Scientist: The target is a bacterial GNAT family acetyltransferase: MHILLETDRLKITEMTMDMAMDVHKNSLDEDIRRFVPDEVFETLEDAKETIEFIMSQYNATEGPLIYALITKEEDTNIGYVQLVPIGDGKWEIGYHVAKQYTGKGYATEAVNAFLPVITERVGISEVYGIRLLENKASGRVLEKCGFETFFTGEGPYHDGVYEISKSVWKKAVSGYCLQQGGV

The starting minibinder is: MKLTLEELLEIGREIMKEIIKELNIEGAKKDGDSLDLPNASSNFVMKEYMKVMAEVLRIYREQQQ

A model of the two together, with the target as the first chain:
Amino acid sequence: MHILLETDRLKITEMTMDMAMDVHKNSLDEDIRRFVPDEVFETLEDAKETIEFIMSQYNATEGPLIYALITKEEDTNIGYVQLVPIGDGKWEIGYHVAKQYTGKGYATEAVNAFLPVITERVGISEVYGIRLLENKASGRVLEKCGFETFFTGEGPYHDGVYEISKSVWKKAVSGYCLQQGGV
Amino acid sequence: MKLTLEELLEIGREIMKEIIKELNIEGAKKDGDSLDLPNASSNFVMKEYMKVMAEVLRIYREQQQ
Repeated sequence: MHILLETDRLKITEMTMDMAMDVHKNSLDEDIRRFVPDEVFETLEDAKETIEFIMSQYNATEGPLIYALITKEEDTNIGYVQLVPIGDGKWEIGYHVAKQYTGKGYATEAVNAFLPVITERVGISEVYGIRLLENKASGRVLEKCGFETFFTGEGPYHDGVYEISKSVWKKAVSGYCLQQGGV
Repeated sequence: MKLTLEELLEIGREIMKEIIKELNIEGAKKDGDSLDLPNASSNFVMKEYMKVMAEVLRIYREQQQ
């Protein structure tokens, strides 16, 4: 198991094939079916095929990069966080926390820790968040993580045109220590 | 000649680059306010990745038989 990073409560790890049952089960909740139905893995075999693809991408910085969220207390796989290329050198954040673990700040904790690490690996300084406007929980997570909305309106999403929100996260400038001398 | 899994995955990634490019061209015809952001969303990109990579894995498995 390769740990990308740890937070107070989470290990953010590369996925491995022994996670297939958890990935399958976590994907079956109604929020995934409603907002991201293409990420529902109806069978264990669907999850295994997806994990094989996911595992193949960790040595590259050109395809999707998806990491498991594992609780430190019980070693429970509760979801994932991801960075996905969307063209023109731009990347989009994604995440899911299984329904029984929602409302505990896990998504915010994961995304806040993930962004500095994964953007350094990929060599980018900006990450986008694109969501259905109706997905208010996602909006709150993005806002808490410092994403700034720059578009709300009709736009392409999934298989059609919907009311969406586009936001951006920008890596913080670390010049404050150099300014300690009185400017 | 048989291709390795990684070689097949690289072909799949090149196919995905073209798919994303096509989607962004199509979306740009309609989106005047957000031209500095590609119109493909990550959930659609992931959907297409899963299709392409299912085919990659099928081809790889056939080479192993």

How does it sit on the target?

Colleague: The complexes are computer models, so every structure and binding outcome here is a prediction, not a measurement. The binder has two helices joined by a loop. In helix 1, Leu9 rests on target Ser56, while Ile20 and Asn24 meet target Ile86. The loop lies against the target's strands. Helix 2 makes most of the contacts: Ser42 and Asn43 hydrogen-bond to target Glu92, Tyr157 and His158; Val45, Met46, Tyr49 and Met53 cover a nonpolar surface including target Val84, Pro64 and Phe53; and Arg61 pairs with target Glu49 and Glu52.

Scientist: What happens with E10Q+F44R?

Colleague: The modelled interface improves greatly, and this candidate becomes the parent sequence. Binder Glu10 has no steady partner, whereas Gln10 hydrogen-bonds to target Glu62. Binder Arg44 lies against target His158, as the phenylalanine does. Both swaps make the binder less negative, which may suit this acidic site, but their effects cannot be separated.

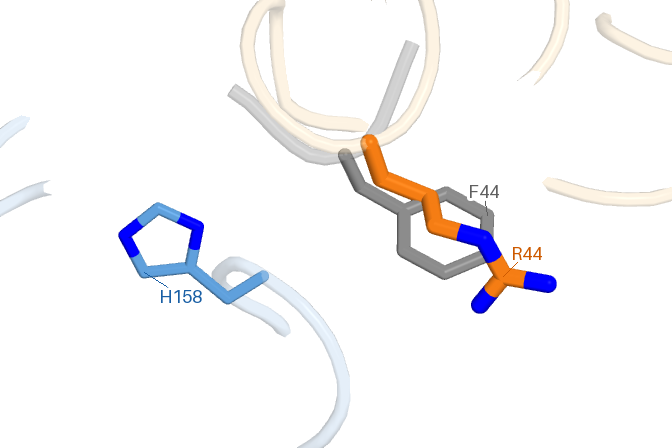
F44R beside target His158, with the old side chain gray, the new one orange and target residues blue. Here and below, any dashes link polar atoms that lie close in one sampled model; a bond that most other predictions lack is treated as absent in the text.

Scientist: And S42T+Y49M on that parent?

Colleague: It is predicted to be very damaging, so the parent stays. Binder Thr42 keeps a hydrogen bond to target Glu92 but loses serine's backbone bond and packing there. Binder Met49 still meets target Phe53 and Pro64, trading Gly63 for Pro85. A branched residue at 42 may fit poorly, or the ring at 49 may be missed.

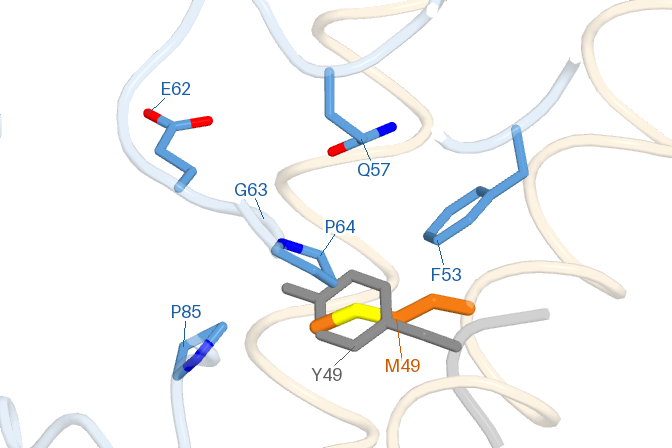
Y49M with target Phe53, Gly63, Pro64 and Pro85.

Scientist: What about D33Q+L57F?

Colleague: This pair is predicted to stabilize the complex, and both swaps carry forward. Binder Asp33 has no steady contact, while Gln33 reaches target Phe151 and hydrogen-bonds to Lys166. Binder Phe57 keeps leucine's contact with target Glu52 and adds Phe53. Either the longer polar side chain or the aromatic packing could be responsible.

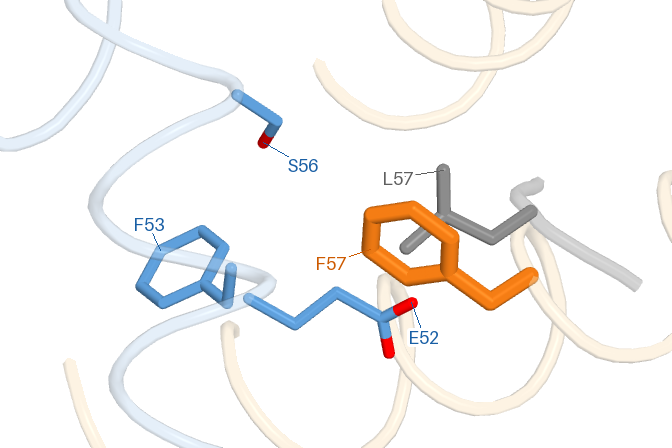
L57F with target Glu52, Phe53 and Ser56.

Scientist: How does N24L+R44S fare?

Colleague: It is predicted to bind more weakly and is set aside. Binder Leu24 touches target Gly87 but cannot make asparagine's hydrogen bond to the Ile86 backbone. Binder Ser44 still bonds to the backbone of target His158, yet loses arginine's packing along Pro156, Tyr157 and His158. Either loss could matter.

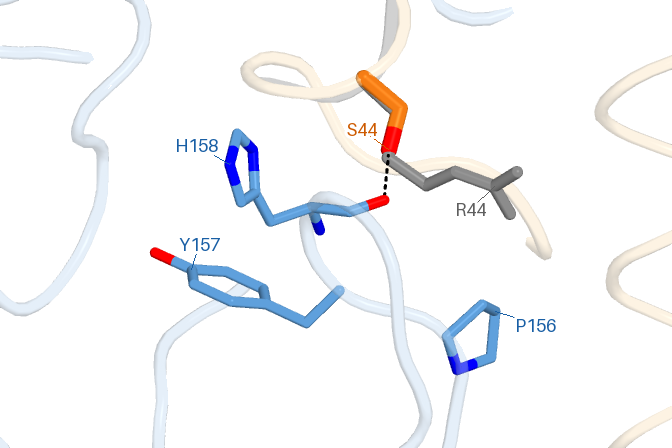
R44S with target Pro156, Tyr157 and His158.

Scientist: What does K30V+M53D do?

Colleague: It is predicted to destabilize the complex severely. In the parent, binder Lys30 touches target Val161, and binder Met53 touches target Phe53. This candidate cannot be placed reliably, so its contacts are unknown. Putting a charged aspartate against an aromatic ring is a plausible cause, though only an inference.

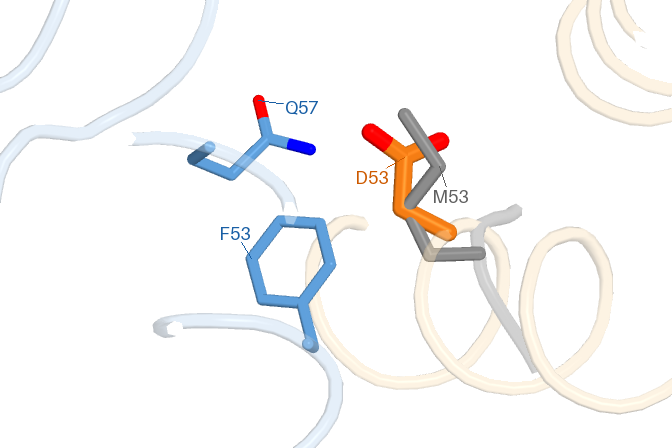
M53D with target Phe53 and Gln57.

Scientist: And L9Q+Y49N?

Colleague: The modelled interface deteriorates. Binder Gln9 only grazes target Ser56, where leucine packs, and binder Asn49 keeps target Phe53 but loses Pro64. The salt bridge from binder Arg61 to target Glu52 also goes. A small amide probably covers this nonpolar patch less well than tyrosine.

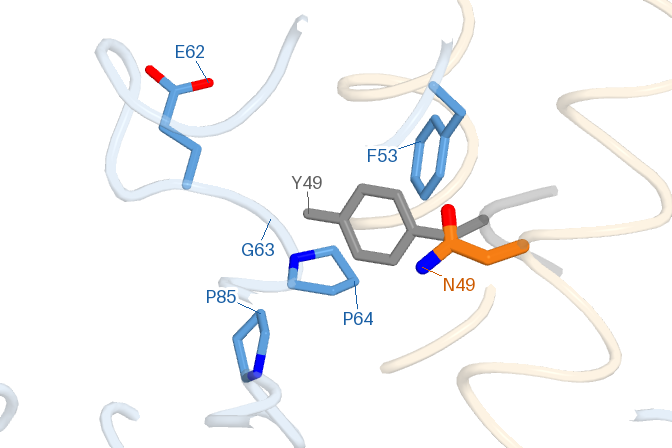
Y49N with target Phe53 and Pro64.

Scientist: What comes of G27S+F57Y?

Colleague: That combination is predicted to be damaging. Binder Ser27 settles against target Pro156, which glycine hardly reaches, but binder Tyr57 loses target Phe53 and keeps only Glu52. The added hydroxyl may shift the ring, although the serine could also contribute.

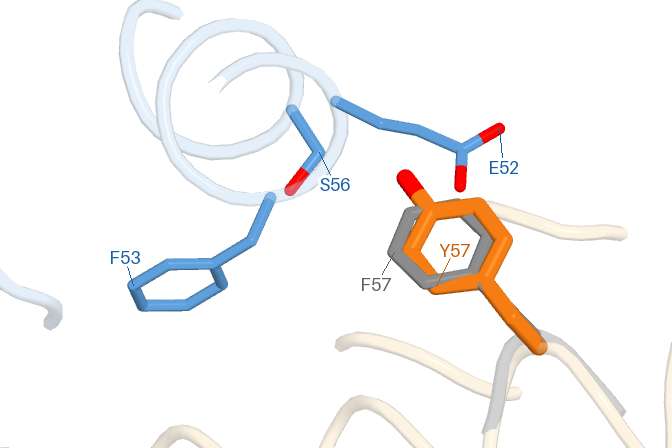
F57Y with target Glu52, Phe53 and Ser56.

Scientist: How about K30M+A40I?

Colleague: Predicted binding is much weaker. Binder Met30 loses lysine's contact with target Val161. Binder Ile40, like alanine, only brushes target Ile86 and its surroundings. Elsewhere, binder Gln33 lets go of target Phe151 and Lys166, and binder Arg13 loses its hydrogen bond to target Gln57. That suggests a wider disturbance, which either swap might cause.

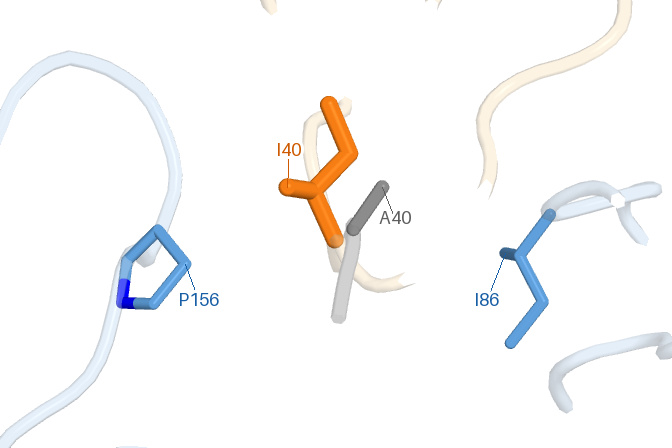
A40I with target Ile86 and Pro156.

Scientist: What of L37V+K47R?

Colleague: These swaps are predicted to be tolerated, with no clear gain, so the parent stands. Binder Val37 sits more fully on target Phe150 than leucine does, and binder Arg47 adds a salt bridge to its packing on target Asp38. Binder Lys30 loses target Val161, so the changes may offset each other.

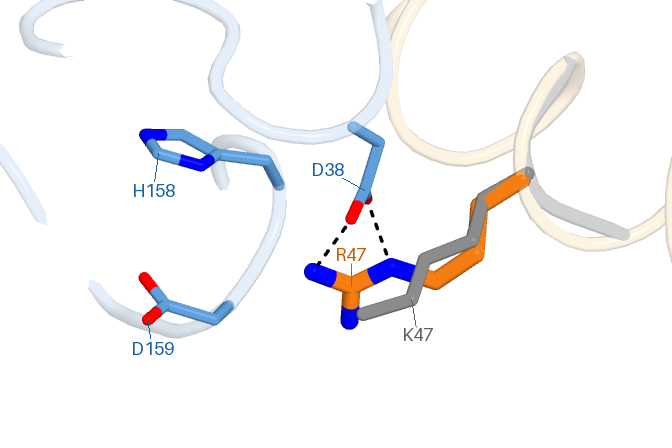
K47R with target Asp38, His158 and Asp159.

Scientist: And Y49W+F57L?

Colleague: They are predicted to destabilize the complex. Binder Trp49 keeps target Phe53 and Pro64 and adds Gly63, while binder Leu57 loses target Phe53. The same loss accompanies tyrosine at 57, which suggests that this contact matters, though tryptophan's bulk may carry its own cost.

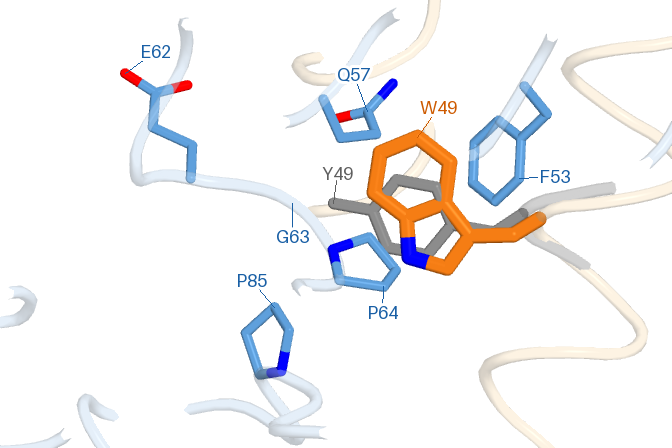
Y49W with target Phe53, Gly63 and Pro64.

Scientist: What happens with A40V+M53F?

Colleague: This candidate is predicted to bind more tightly and becomes the parent sequence. Binder Val40 rests on target Ile86, which alanine only skims. The binder's new Phe53 replaces methionine against the target's own Phe53, possibly a better match of ring to ring. Binder Leu37 and Pro38 also gain packing on target Phe150 and Ile86, and binder Lys17 pairs with target Glu62. Neither swap can take sole credit.

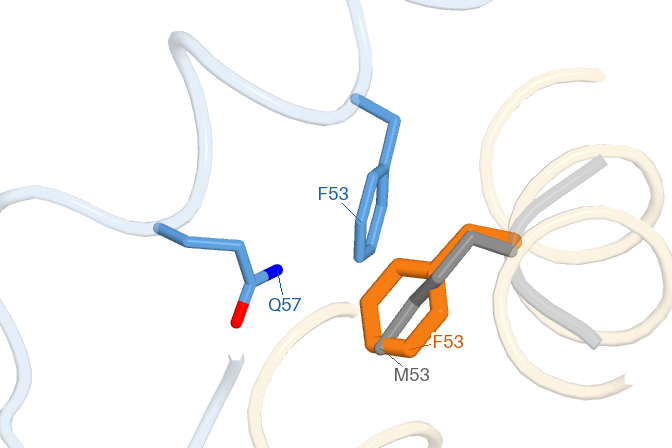
M53F with target Phe53 and Gln57.

Scientist: How does R13Q+Q33F compare with that parent?

Colleague: The modelled interface is about as good, and the parent is kept. Binder Gln13 preserves arginine's hydrogen bond to target Gln57. Binder Phe33 loses glutamine's contact with target Phe151, so that contact seems dispensable here, or is offset by new packing elsewhere.

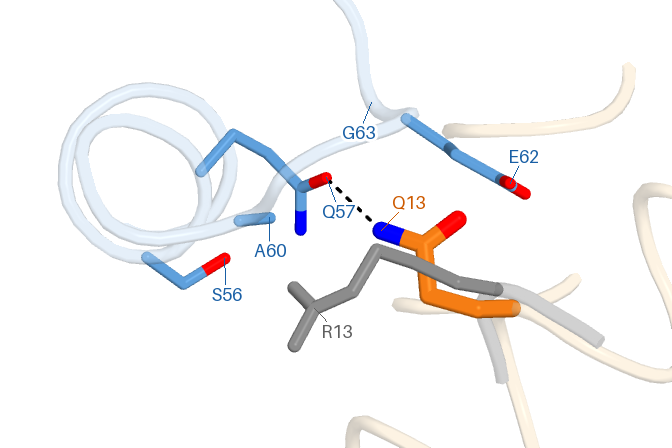
R13Q with target Gln57, Ala60 and Glu62.

Scientist: And D31Q+R61A?

Colleague: Predicted binding hardly changes. Where binder Asp31 makes only glancing contact, Gln31 lies on target Gly155 and Pro156 and hydrogen-bonds to Lys166. Binder Ala61 gives up the salt bridge to target Glu52. Gain and loss may cancel, or both may be minor.

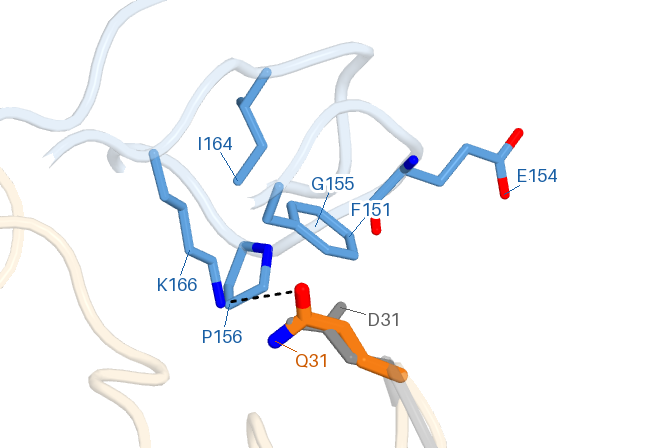
D31Q with target Gly155, Pro156 and Lys166.

Scientist: What about K47R+M50Y?

Colleague: The pair is predicted to be tolerated, without advantage. Binder Arg47 keeps lysine's salt bridges to target Asp38 and Asp159. Binder Tyr50 retains target Thr50 and Phe53, adding Phe41 and a hydrogen bond to Glu39. Losses elsewhere, including binder Met46 leaving target Phe53, may balance these gains.

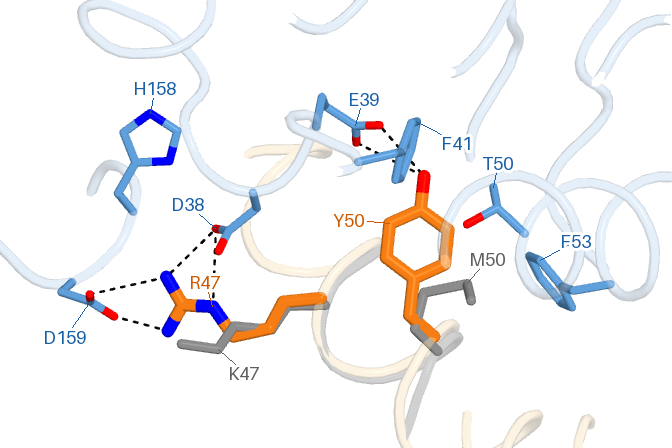
M50Y and K47R with target Asp38, Glu39, Phe41, Phe53 and Asp159.

Scientist: How does R13Y+D36N do?

Colleague: It comes out level with the parent in the prediction. Binder Tyr13 still hydrogen-bonds to target Gln57 and adds packing there and on Glu62, while binder Lys17 loses its salt bridge to that glutamate. Binder residue 36 bonds to target Lys90 through its backbone, which probably explains why either side chain serves.

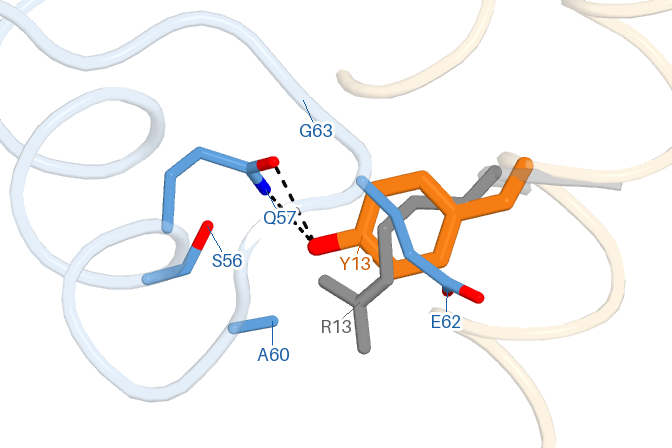
R13Y with target Gln57 and Glu62.

Scientist: And N24Q+K30H?

Colleague: The predicted stability of the complex is about the same. Binder Gln24 keeps the hydrogen bond to the backbone of target Ile86, suggesting that either amide fits. Binder His30 lies against target Pro156 and Val161, where lysine scarcely reaches Val161, but the extra contact brings no evident benefit.

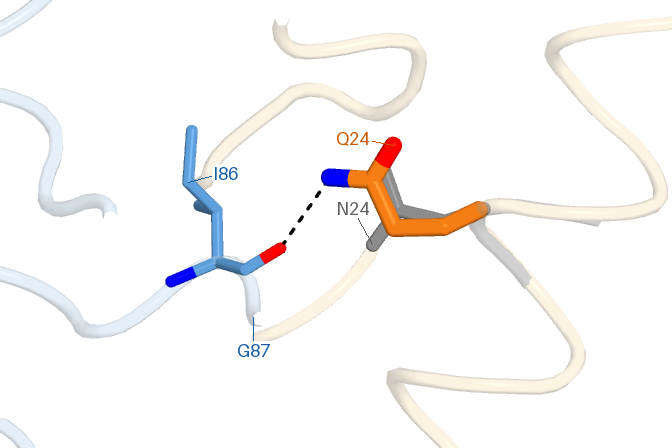
N24Q with target Ile86 and Gly87.

Scientist: What does L9N+K47M do?

Colleague: It is predicted to be tolerated, leaving the parent in place. Binder Asn9 loses most of leucine's contact with target Ser56. Binder Met47 exchanges salt bridges to target Asp38 and Asp159 for packing on Asp38 and His158, so a charge there appears optional.

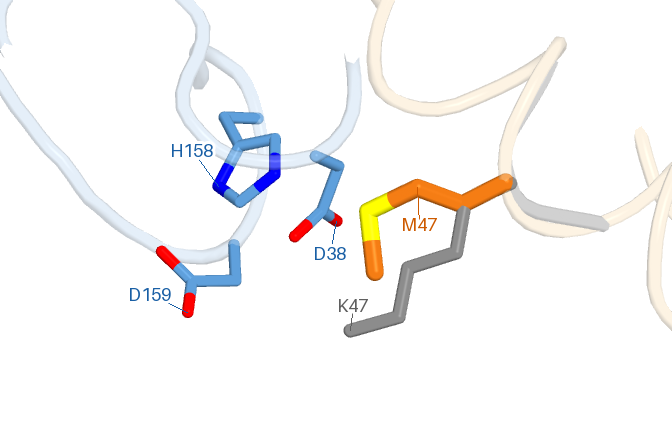
K47M with target Asp38, His158 and Asp159.

Scientist: Which design is best overall?

Colleague: The one carrying E10Q+D33Q+A40V+F44R+M53F+L57F, which has a confidently modelled interface and is predicted to bind far more tightly than the start: MKLTLEELLQIGREIMKEIIKELNIEGAKKDGQSLDLPNVSSNRVMKEYMKVFAEVFRIYREQQQ

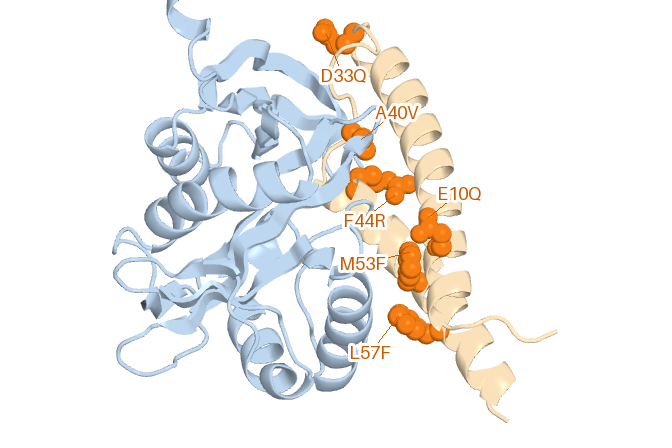
The final complex, with the target pale blue, the binder pale orange and side chains that differ from the start as orange spheres.

Scientist: So what does this target want from a binder?

Colleague: The predictions favor nonpolar cover around target Phe53 and Pro64, supplied by binder Met46, Tyr49, Met50, Phe53 and Phe57. They also favor packing on target Val84 and Ile86 from binder Ile20, Pro38, Val40 and Val45. Polar contacts frame these patches: binder Ser42 to target Glu92, binder Asn43 to target Tyr157 and His158, and an amide at binder 24 to the target Ile86 backbone. The favored designs replace the acids at binder 10 and 33 with glutamine and carry arginine at 44. Binder positions 13, 31, 36, 47 and 61 look permissive, and 50 accepts tyrosine.

Because the swaps come in pairs, the cautions are inferences. The predictions argue against aspartate at binder 53, leucine or tyrosine at 57, and replacing Tyr49 or Ser42. They also disfavor leucine at 24 with serine at 44, and isoleucine at 40 with methionine at 30. Extra contacts alone often bring no predicted gain, so the safer course is to preserve the aromatic cluster and the hydrogen bonds around it.